# Substitutions in a nanobody designed against FliT

The target was the flagellar protein FliT from Comamonadaceae.

Target sequence: MPEADLVAIAAHLHVLLRRNAGRVTDTEWMAVNVEYAQAIIAFARQHAERNPAADLLEWAGKLEQAWLDHLNREQRVPLVQRASDMLRQRVEAKKYIGSLR

Starting nanobody (numbered sequentially, like the target): QVQLQESGGGLVQAGGSLKLSCTASGLTFSIFTMGWFRQIARKKREFVASISAKGDRTNYLDSVKGRFIISRDDAKNTLYLQMNSLKPEDTAVYYCAADLFPDIMLSETDEGYWGQGTQVTVSS

The two are predicted to dock like this:
Amino acid sequence: MPEADLVAIAAHLHVLLRRNAGRVTDTEWMAVNVEYAQAIIAFARQHAERNPAADLLEWAGKLEQAWLDHLNREQRVPLVQRASDMLRQRVEAKKYIGSLR
Amino acid sequence: QVQLQESGGGLVQAGGSLKLSCTASGLTFSIFTMGWFRQIARKKREFVASISAKGDRTNYLDSVKGRFIISRDDAKNTLYLQMNSLKPEDTAVYYCAADLFPDIMLSETDEGYWGQGTQVTVSS
């Protein structure tokens, strides 16, 4: 079951993305699938760079932090590094696409 | 970086069939809505078909409904378009597209990923 704070933040970001970018997201997926959430966060940040939306940036950051906090609670080891590595690995994979070979 | 590579285009007689493929790399294919668009010279890209990330919803341009079938194979990171009963008006460059959102028809900008296109020519 998704955590309540993840669901609430995802629901808010869903509304902002629909309002600011005209995009429909999957709120439940944002709260249970870190790969999907990471991709939505990246999209929100890229969109805000082209179309000023401070609230969009704020709530993308809240979703990111909530996911980091969730992963930290699950592991009991230095989870900030593990969650940061997971998010960074997804970003770096996107950066490597098509640039080699 | 994400790459989408189309194949399967070519020249075909009216009434014939073609199957387009689009192989994706550098993305988690299973979380993306996938779609096909087409473009006739000097016109905007036209939505043709889409399939949801979960594969359970498809949408089609009215003029291709019943003739075209979109499908996906997540194990192969590949999107397909089976085009049957082709007509000369189906002649276009066909583009594969990937978008995180179910409403892929709104993503003609930098916010989605696009392939390079494959030419389909239907002769009368």
């Amino acid at each position: 079951m998704p955590e309540a704070d993840l669901v609430a933040i995802a629901a808010h970001l869903h509304v902002l993305l629909r309002r600011n970018a005209g995009r429909v997201t999957d709120t439940e997926w944002m709260a249970v699938n870190v790969e999907y959430a990471q991709a939505i966060i990246a999209f929100a940040r890229q969109h805000a760079e082209r179309n000023p939306a401070a609230d969009l940036l704020e709530w993308a950051g809240k979703l990111e932090q909530a996911w980091l906090d969730h992963l930290n609670r699950e592991q009991r080891v230095p989870l900030v590094q593990r969650a940061s590595d997971m998010l960074r690995q997804r970003v770096e994979a996107k950066k490597y696409i098509g640039s080699l070979r | 970086q994400v790459q989408l590579q189309e194949s399967g285009g070519g020249l075909v007689q009216a009434g014939g069939s073609l199957k387009l493929s689009c192989t994706a790399s550098g993305l988690t294919f299973s979380i993306f809505t996938m779609g096909w668009f087409r473009q006739i010279a000097r016109k905007k890209r036209e939505f043709v078909a889409s399939i949801s990330a979960k594969g359970d919803r498809t949408n089609y341009l009215d003029s291709v409904k019943g003739r075209f079938i979109i499908s996906r194979d997540d194990a192969k990171n590949t999107l397909y378009l089976q085009m049957n009963s082709l007509k000369p008006e189906d002649t276009a460059v066909y583009y594969c597209a990937a978008d995180l959102f179910p409403d892929i028809m709104l993503s003609e900008t930098d916010e989605g990923y696009w392939g390079q296109g494959t030419q389909v020519t239907v002769s009368s």

All structures and binding outcomes described here were computed rather than measured.

## 1. p.Thr28Trp/p.Leu100Met

The first mutant, p.Thr28Trp/p.Leu100Met, had a weaker modelled interaction than the starting design. Binder Thr28, in CDR1, had grazed target Glu35, while Leu100, in CDR3, had rested against Ala39 on the same target helix. The mutant could not be placed reliably on the target. A bulky indole or a more flexible methionine may have fitted poorly, but their effects could not be separated.

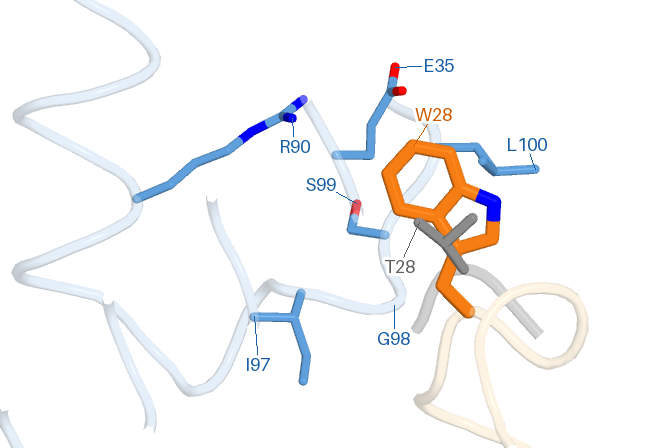
The p.Thr28Trp substitution with target Glu35, Arg90 and Ile97 to Leu100, showing the old side chain in grey, the new one in orange and target residues in blue. Throughout, dashed lines are the polar contacts of just the one model drawn; the text goes by what most predictions agree on, which may be fewer bonds.

## 2. p.Ala53Asp/p.Leu100Val

With p.Ala53Asp/p.Leu100Val, the modelled interaction weakened. Binder Ala53, in CDR2, had lain against target Trp29, and no trustworthy complex emerged after the change. Aspartate would put a charge beside that aromatic ring, and the shorter valine might not reach target Ala39 as leucine had. The starting design remained the running best.

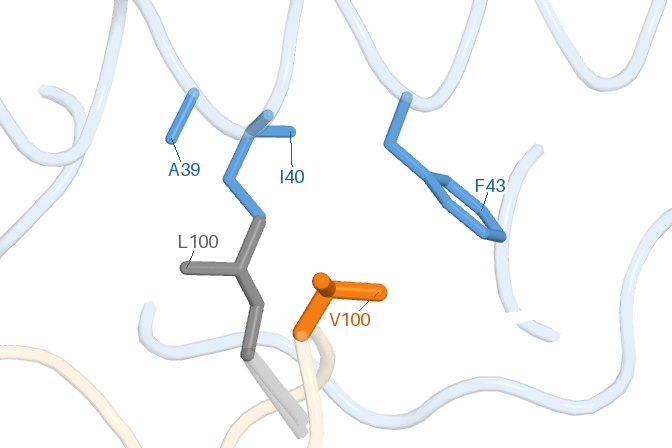
The p.Leu100Val substitution laid onto the earlier pose, with target Ala39, Ile40 and Phe43.

## 3. p.Leu100Tyr/p.Tyr113Asn

The CDR3 pair p.Leu100Tyr/p.Tyr113Asn gave a weaker modelled interaction, and its binding geometry was uncertain. Binder Tyr113 had made no consistent target contact, so suspicion fell more readily on the large phenol introduced opposite target Ala39. However, Tyr113 might have supported the loop from within the nanobody. Neither substitution was kept.

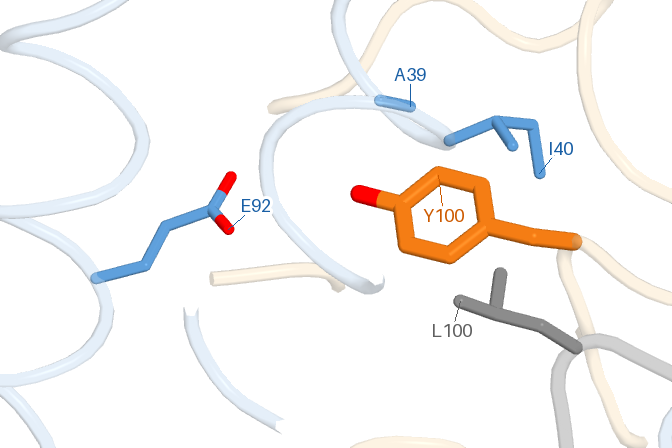
The p.Leu100Tyr substitution with target Ala39, Ile40 and Glu92.

## 4. p.Asp99Glu/p.Asp103Val

Introducing p.Asp99Glu/p.Asp103Val into CDR3 weakened the modelled interaction. Both binder aspartates had formed salt bridges with Arg23, in a target loop. Glutamate kept the charge on a longer arm, whereas valine removed it. No dependable pose was obtained, so disrupted pairing with the arginine remained an inference, and the mutant was set aside.

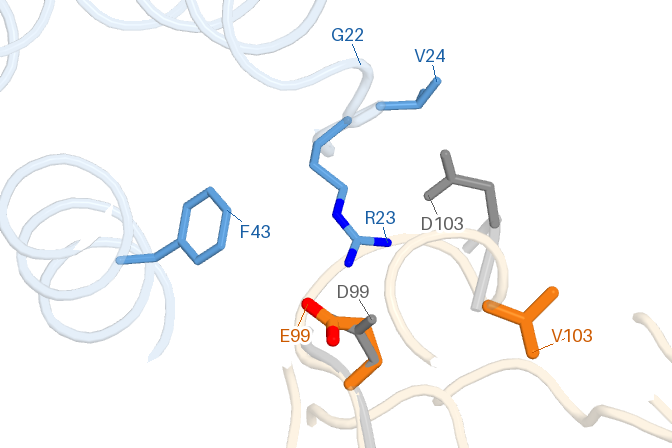
The p.Asp99Glu/p.Asp103Val substitutions laid onto the earlier pose, with target Gly22, Arg23, Val24 and Phe43.

## 5. p.Ile31Val

The single CDR1 substitution p.Ile31Val strengthened the modelled interaction and became the running best. Binder Ile31 had contacted target Glu35 and Tyr36; valine kept these partners and also reached Trp29 as the pose shifted. Losing a methyl group probably let the loop settle closer to the helices. The salt bridge from binder Asp110 to target Arg50 disappeared, which suggested that it was dispensable.

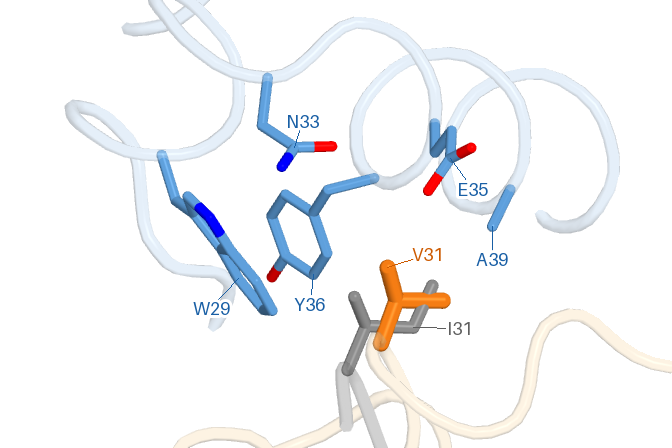
The p.Ile31Val substitution with target Trp29, Asn33, Glu35, Tyr36 and Ala39.

## 6. p.Phe32Tyr/p.Thr109Arg

After p.Phe32Tyr/p.Thr109Arg, the modelled interaction was essentially unchanged. Binder position 32, in CDR1, had no stable target contact with either ring. In CDR3, Arg109 reached target Arg23, which threonine had not, but this brought like charges together. Added packing and repulsion may have cancelled, and the running best was retained.

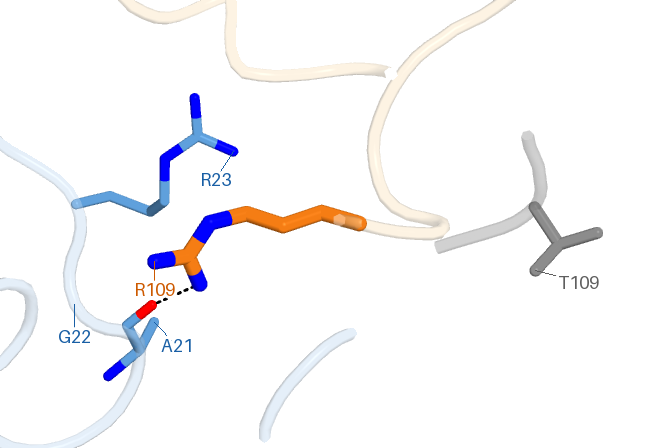
The p.Thr109Arg substitution with target Ala21, Gly22 and Arg23, the old binder laid onto the new pose.

## 7. p.Pro102Val

In CDR3, p.Pro102Val left the modelled interaction about as strong as before. Binder Pro102 had only brushed target Val24. Valine, which has the backbone NH that proline lacks, formed a main-chain hydrogen bond with Val24 and lay along target Val24, Thr25 and Asp26. In the shifted pose, binder Phe101 and Asp103 also met Val24, and Leu100 gained a backbone hydrogen bond to target Tyr36. The contacts did not explain why this brought no net gain, and the mutant was not adopted.

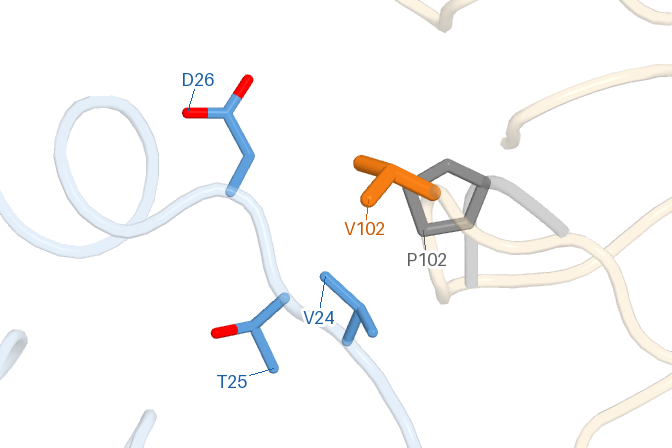
The p.Pro102Val substitution with target Val24, Thr25 and Asp26.

## 8. p.Thr109Arg/p.Glu111Asp

The CDR3 mutant p.Thr109Arg/p.Glu111Asp produced a stronger modelled interaction, and both substitutions were carried forward. Binder Asp111 preserved the glutamate's salt bridge to target Arg23 and its contact with Phe43. Arg109 again lay against target Arg23 despite the like charge, and now hydrogen-bonded to the target backbone at Ala21. Since Arg109 had brought no gain alongside Tyr32, the shorter acid may have helped organise this cluster, although it was never tested alone.

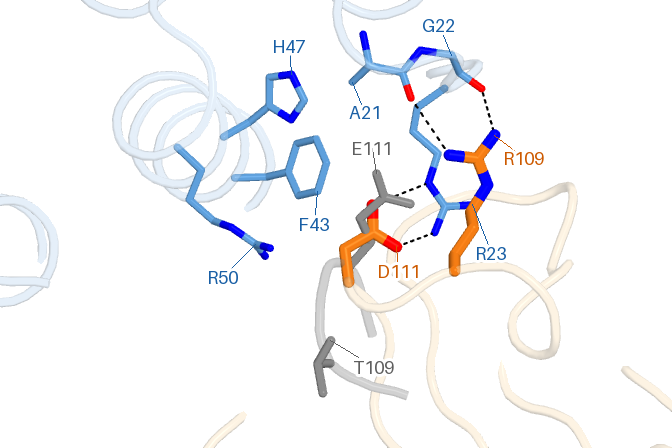
The p.Thr109Arg/p.Glu111Asp substitutions with target Ala21, Gly22, Arg23, Phe43, His47 and Arg50.

## 9. p.Leu100Ala/p.Arg109Glu

For p.Leu100Ala/p.Arg109Glu, the modelled interaction fell below that of the running best. Binder Leu100 had covered target Ala39 and Ile40, but alanine reached only Ala39. Glu109, though opposite in charge to target Arg23, made no lasting contact, and binder Asp111 lost its salt bridge to that arginine. New contacts from binder Phe32 to target Ala39 and from Asp103 to target Arg23 apparently did not compensate.

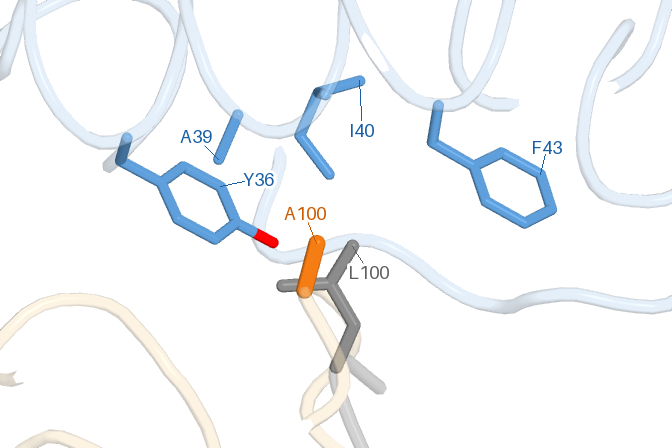
The p.Leu100Ala substitution with target Tyr36, Ala39, Ile40 and Phe43.

## 10. p.Pro102Val/p.Ile104Glu

Combining p.Pro102Val/p.Ile104Glu in CDR3 made the modelled interaction much stronger and established a new running best. Binder Val102 again paired backbone to backbone with target Val24, and Glu104 formed a backbone hydrogen bond to target Arg23, where isoleucine had made no regular contact. Binder Leu100 gained a hydrogen bond to target Tyr36, Asp103 packed against Arg23, and Phe101 traded target Ile40 for Val24.

Val102 alone had been neutral in an earlier background, so the gain might have reflected Glu104, cooperation between the pair, or the intervening changes at 109 and 111.

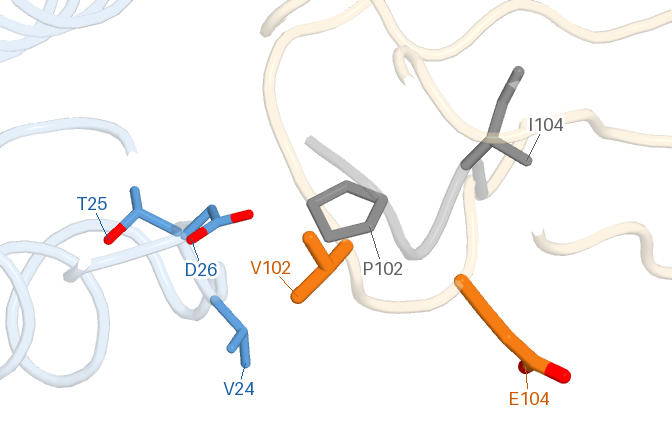
The p.Pro102Val/p.Ile104Glu substitutions with target Val24, Thr25 and Asp26.

## 11. p.Asp103Val/p.Asp111Gln

Under p.Asp103Val/p.Asp111Gln, the modelled interaction weakened sharply. Both CDR3 aspartates had been salt-bridged to target Arg23; Asp103 had also hydrogen-bonded to the target's Val24 backbone, and Asp111 had touched Phe43. Val103 disengaged, while Gln111 merely skimmed target Arg23 and Arg50. The pose moved, separating binder Arg109 from Arg23 and Leu100 from target Tyr36. Neutral side chains apparently could not hold the arginine as the carboxylates had.

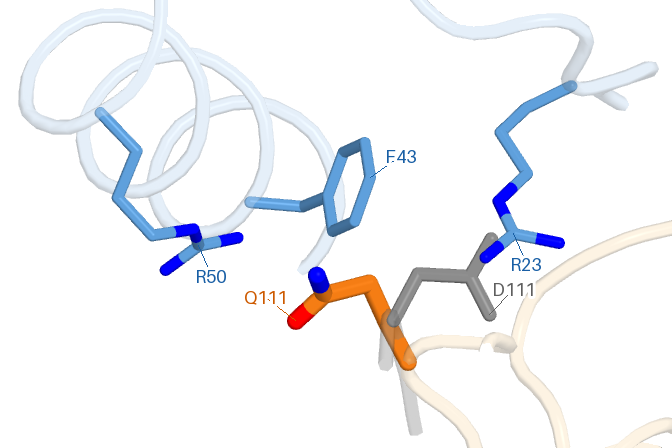
The p.Asp111Gln substitution with target Arg23, Phe43 and Arg50.

## 12. p.Val31Tyr/p.Arg109Gln

The mutant p.Val31Tyr/p.Arg109Gln showed a far weaker modelled interaction. Where binder Val31 had nestled among target Trp29, Glu35 and Tyr36, tyrosine met Asn33 and Glu35 instead. The pose shifted and binder Thr28 left target Glu35, consistent with a ring too large for the site. Gln109 also gave up most of the packing against target Arg23, so either substitution could have contributed.

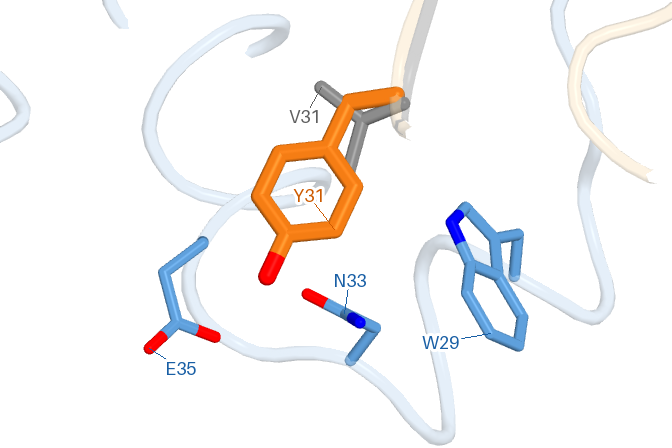
The p.Val31Tyr substitution with target Trp29, Asn33 and Glu35, the old binder laid onto the new pose.

## 13. p.Val31Trp/p.Phe101Leu

With p.Val31Trp/p.Phe101Leu came a much weaker modelled interaction, and no reliable complex. Binder Phe101, in CDR3, had spanned target Arg23, Val24, Thr25 and Phe43, linking loop and helix. Leucine offered less surface for that role, while tryptophan probably crowded the site that Val31 had occupied beside target Trp29 and Tyr36. Both were discarded.

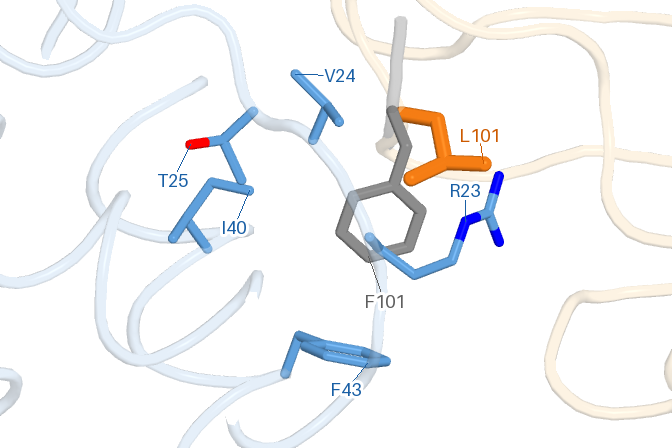
The p.Phe101Leu substitution laid onto the earlier pose, with target Arg23, Val24, Thr25, Ile40 and Phe43.

## 14. p.Asp110Pro

On its own, p.Asp110Pro greatly weakened the modelled interaction. Binder Asp110, in CDR3, had been only in marginal contact with target Arg50, and proline made no persistent contact. So small a loss did not account for the outcome. Proline restricts the backbone and may have distorted the segment presenting binder Arg109 and Asp111.

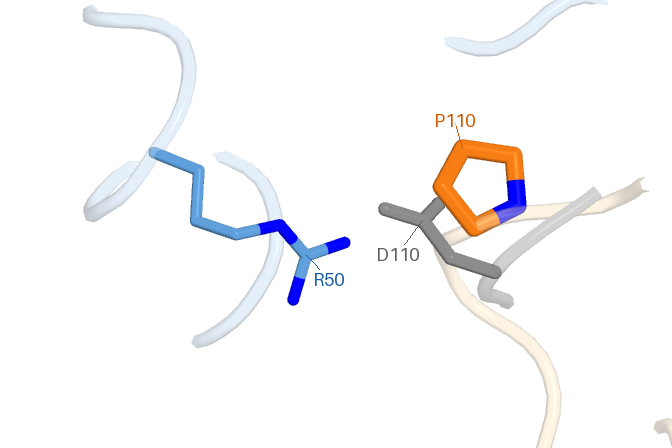
The p.Asp110Pro substitution with target Arg50.

## 15. p.Asp99Asn/p.Leu100Asn

The paired amides of p.Asp99Asn/p.Leu100Asn left the modelled interaction far weaker. Binder Asn99 kept only a glancing contact with target Arg23 in place of the salt bridge. Asn100 retained the backbone hydrogen bond to target Tyr36 but lost leucine's packing against Tyr36, Ala39 and Ile40. The salt bridge from binder Lys54 to target Asp26 also broke. Similar size was apparently no substitute for charge or hydrophobicity.

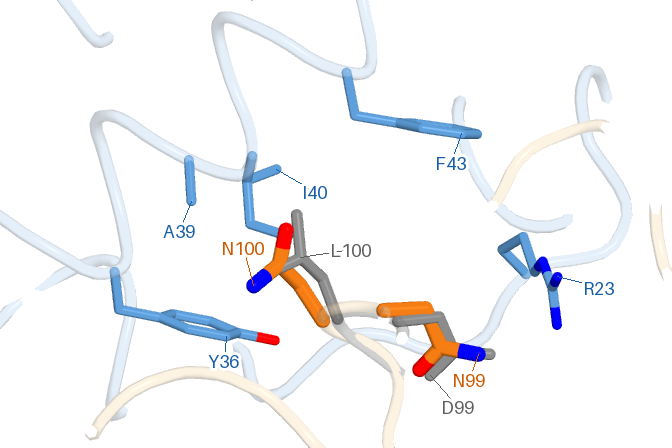
The p.Asp99Asn/p.Leu100Asn substitutions with target Arg23, Tyr36, Ala39, Ile40 and Phe43.

## 16. p.Phe32Tyr/p.Gly112Ile

The modelled interaction grew stronger with p.Phe32Tyr/p.Gly112Ile, and both substitutions were kept. Neither binder position, in CDR1 and CDR3 respectively, touched the target consistently before or after. Elsewhere, binder Phe101 regained target Ile40 and Val102 reached Thr25, while Leu100 lost its hydrogen bond to Tyr36. The effect was presumably indirect, perhaps a stiffening of CDR3 on replacing glycine, but neither substitution was isolated.

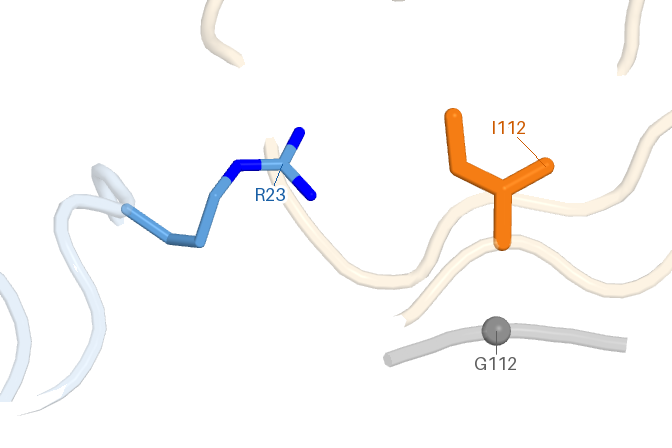
The p.Gly112Ile substitution with target Arg23.

## The resulting design and the preferences of FliT

The best design overall carried p.Ile31Val/p.Phe32Tyr/p.Pro102Val/p.Ile104Glu/p.Thr109Arg/p.Glu111Asp/p.Gly112Ile. Its interface was predicted with confidence, and its modelled interaction was far stronger than that of the starting nanobody.

Final sequence: QVQLQESGGGLVQAGGSLKLSCTASGLTFSVYTMGWFRQIARKKREFVASISAKGDRTNYLDSVKGRFIISRDDAKNTLYLQMNSLKPEDTAVYYCAADLFVDEMLSERDDIYWGQGTQVTVSS

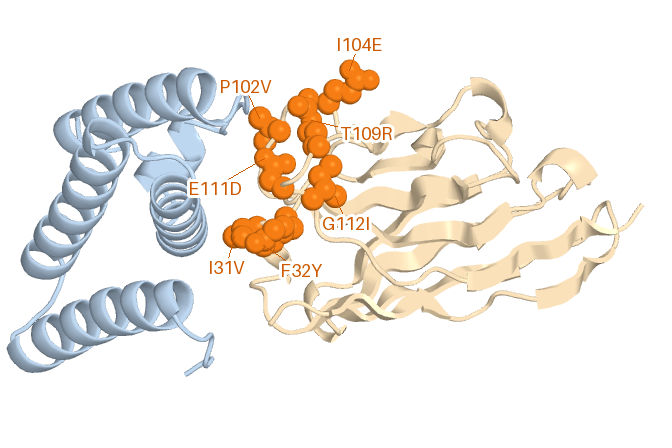
The whole final complex, with the target in pale blue, the binder in pale orange and side chains that differ from the start as orange spheres.

The predictions favoured surrounding target Arg23 with aspartates at binder positions 99, 103 and 111, with Arg109 packed alongside despite its charge. Along the same target loop, they favoured Val102, whose backbone paired with Val24, in combination with Glu104.

On the target helices, the preference was for hydrophobic side chains of matched size: Leu100 against Tyr36, Ala39 and Ile40, Phe101 reaching from the loop to Ile40 and Phe43, and a compact Val31 among Trp29, Glu35 and Tyr36. In CDR2, the best design retained Ala53 against target Trp29 and Lys54 paired with target Asp26.

The predictions disfavoured proline at binder position 110, as well as mutants that neutralised the aspartates, placed large rings at 28 or 31, put an acid at 53, or replaced Leu100, Phe101 or Arg109. Apart from the proline, these cautions came from paired substitutions and were less certain for any single position.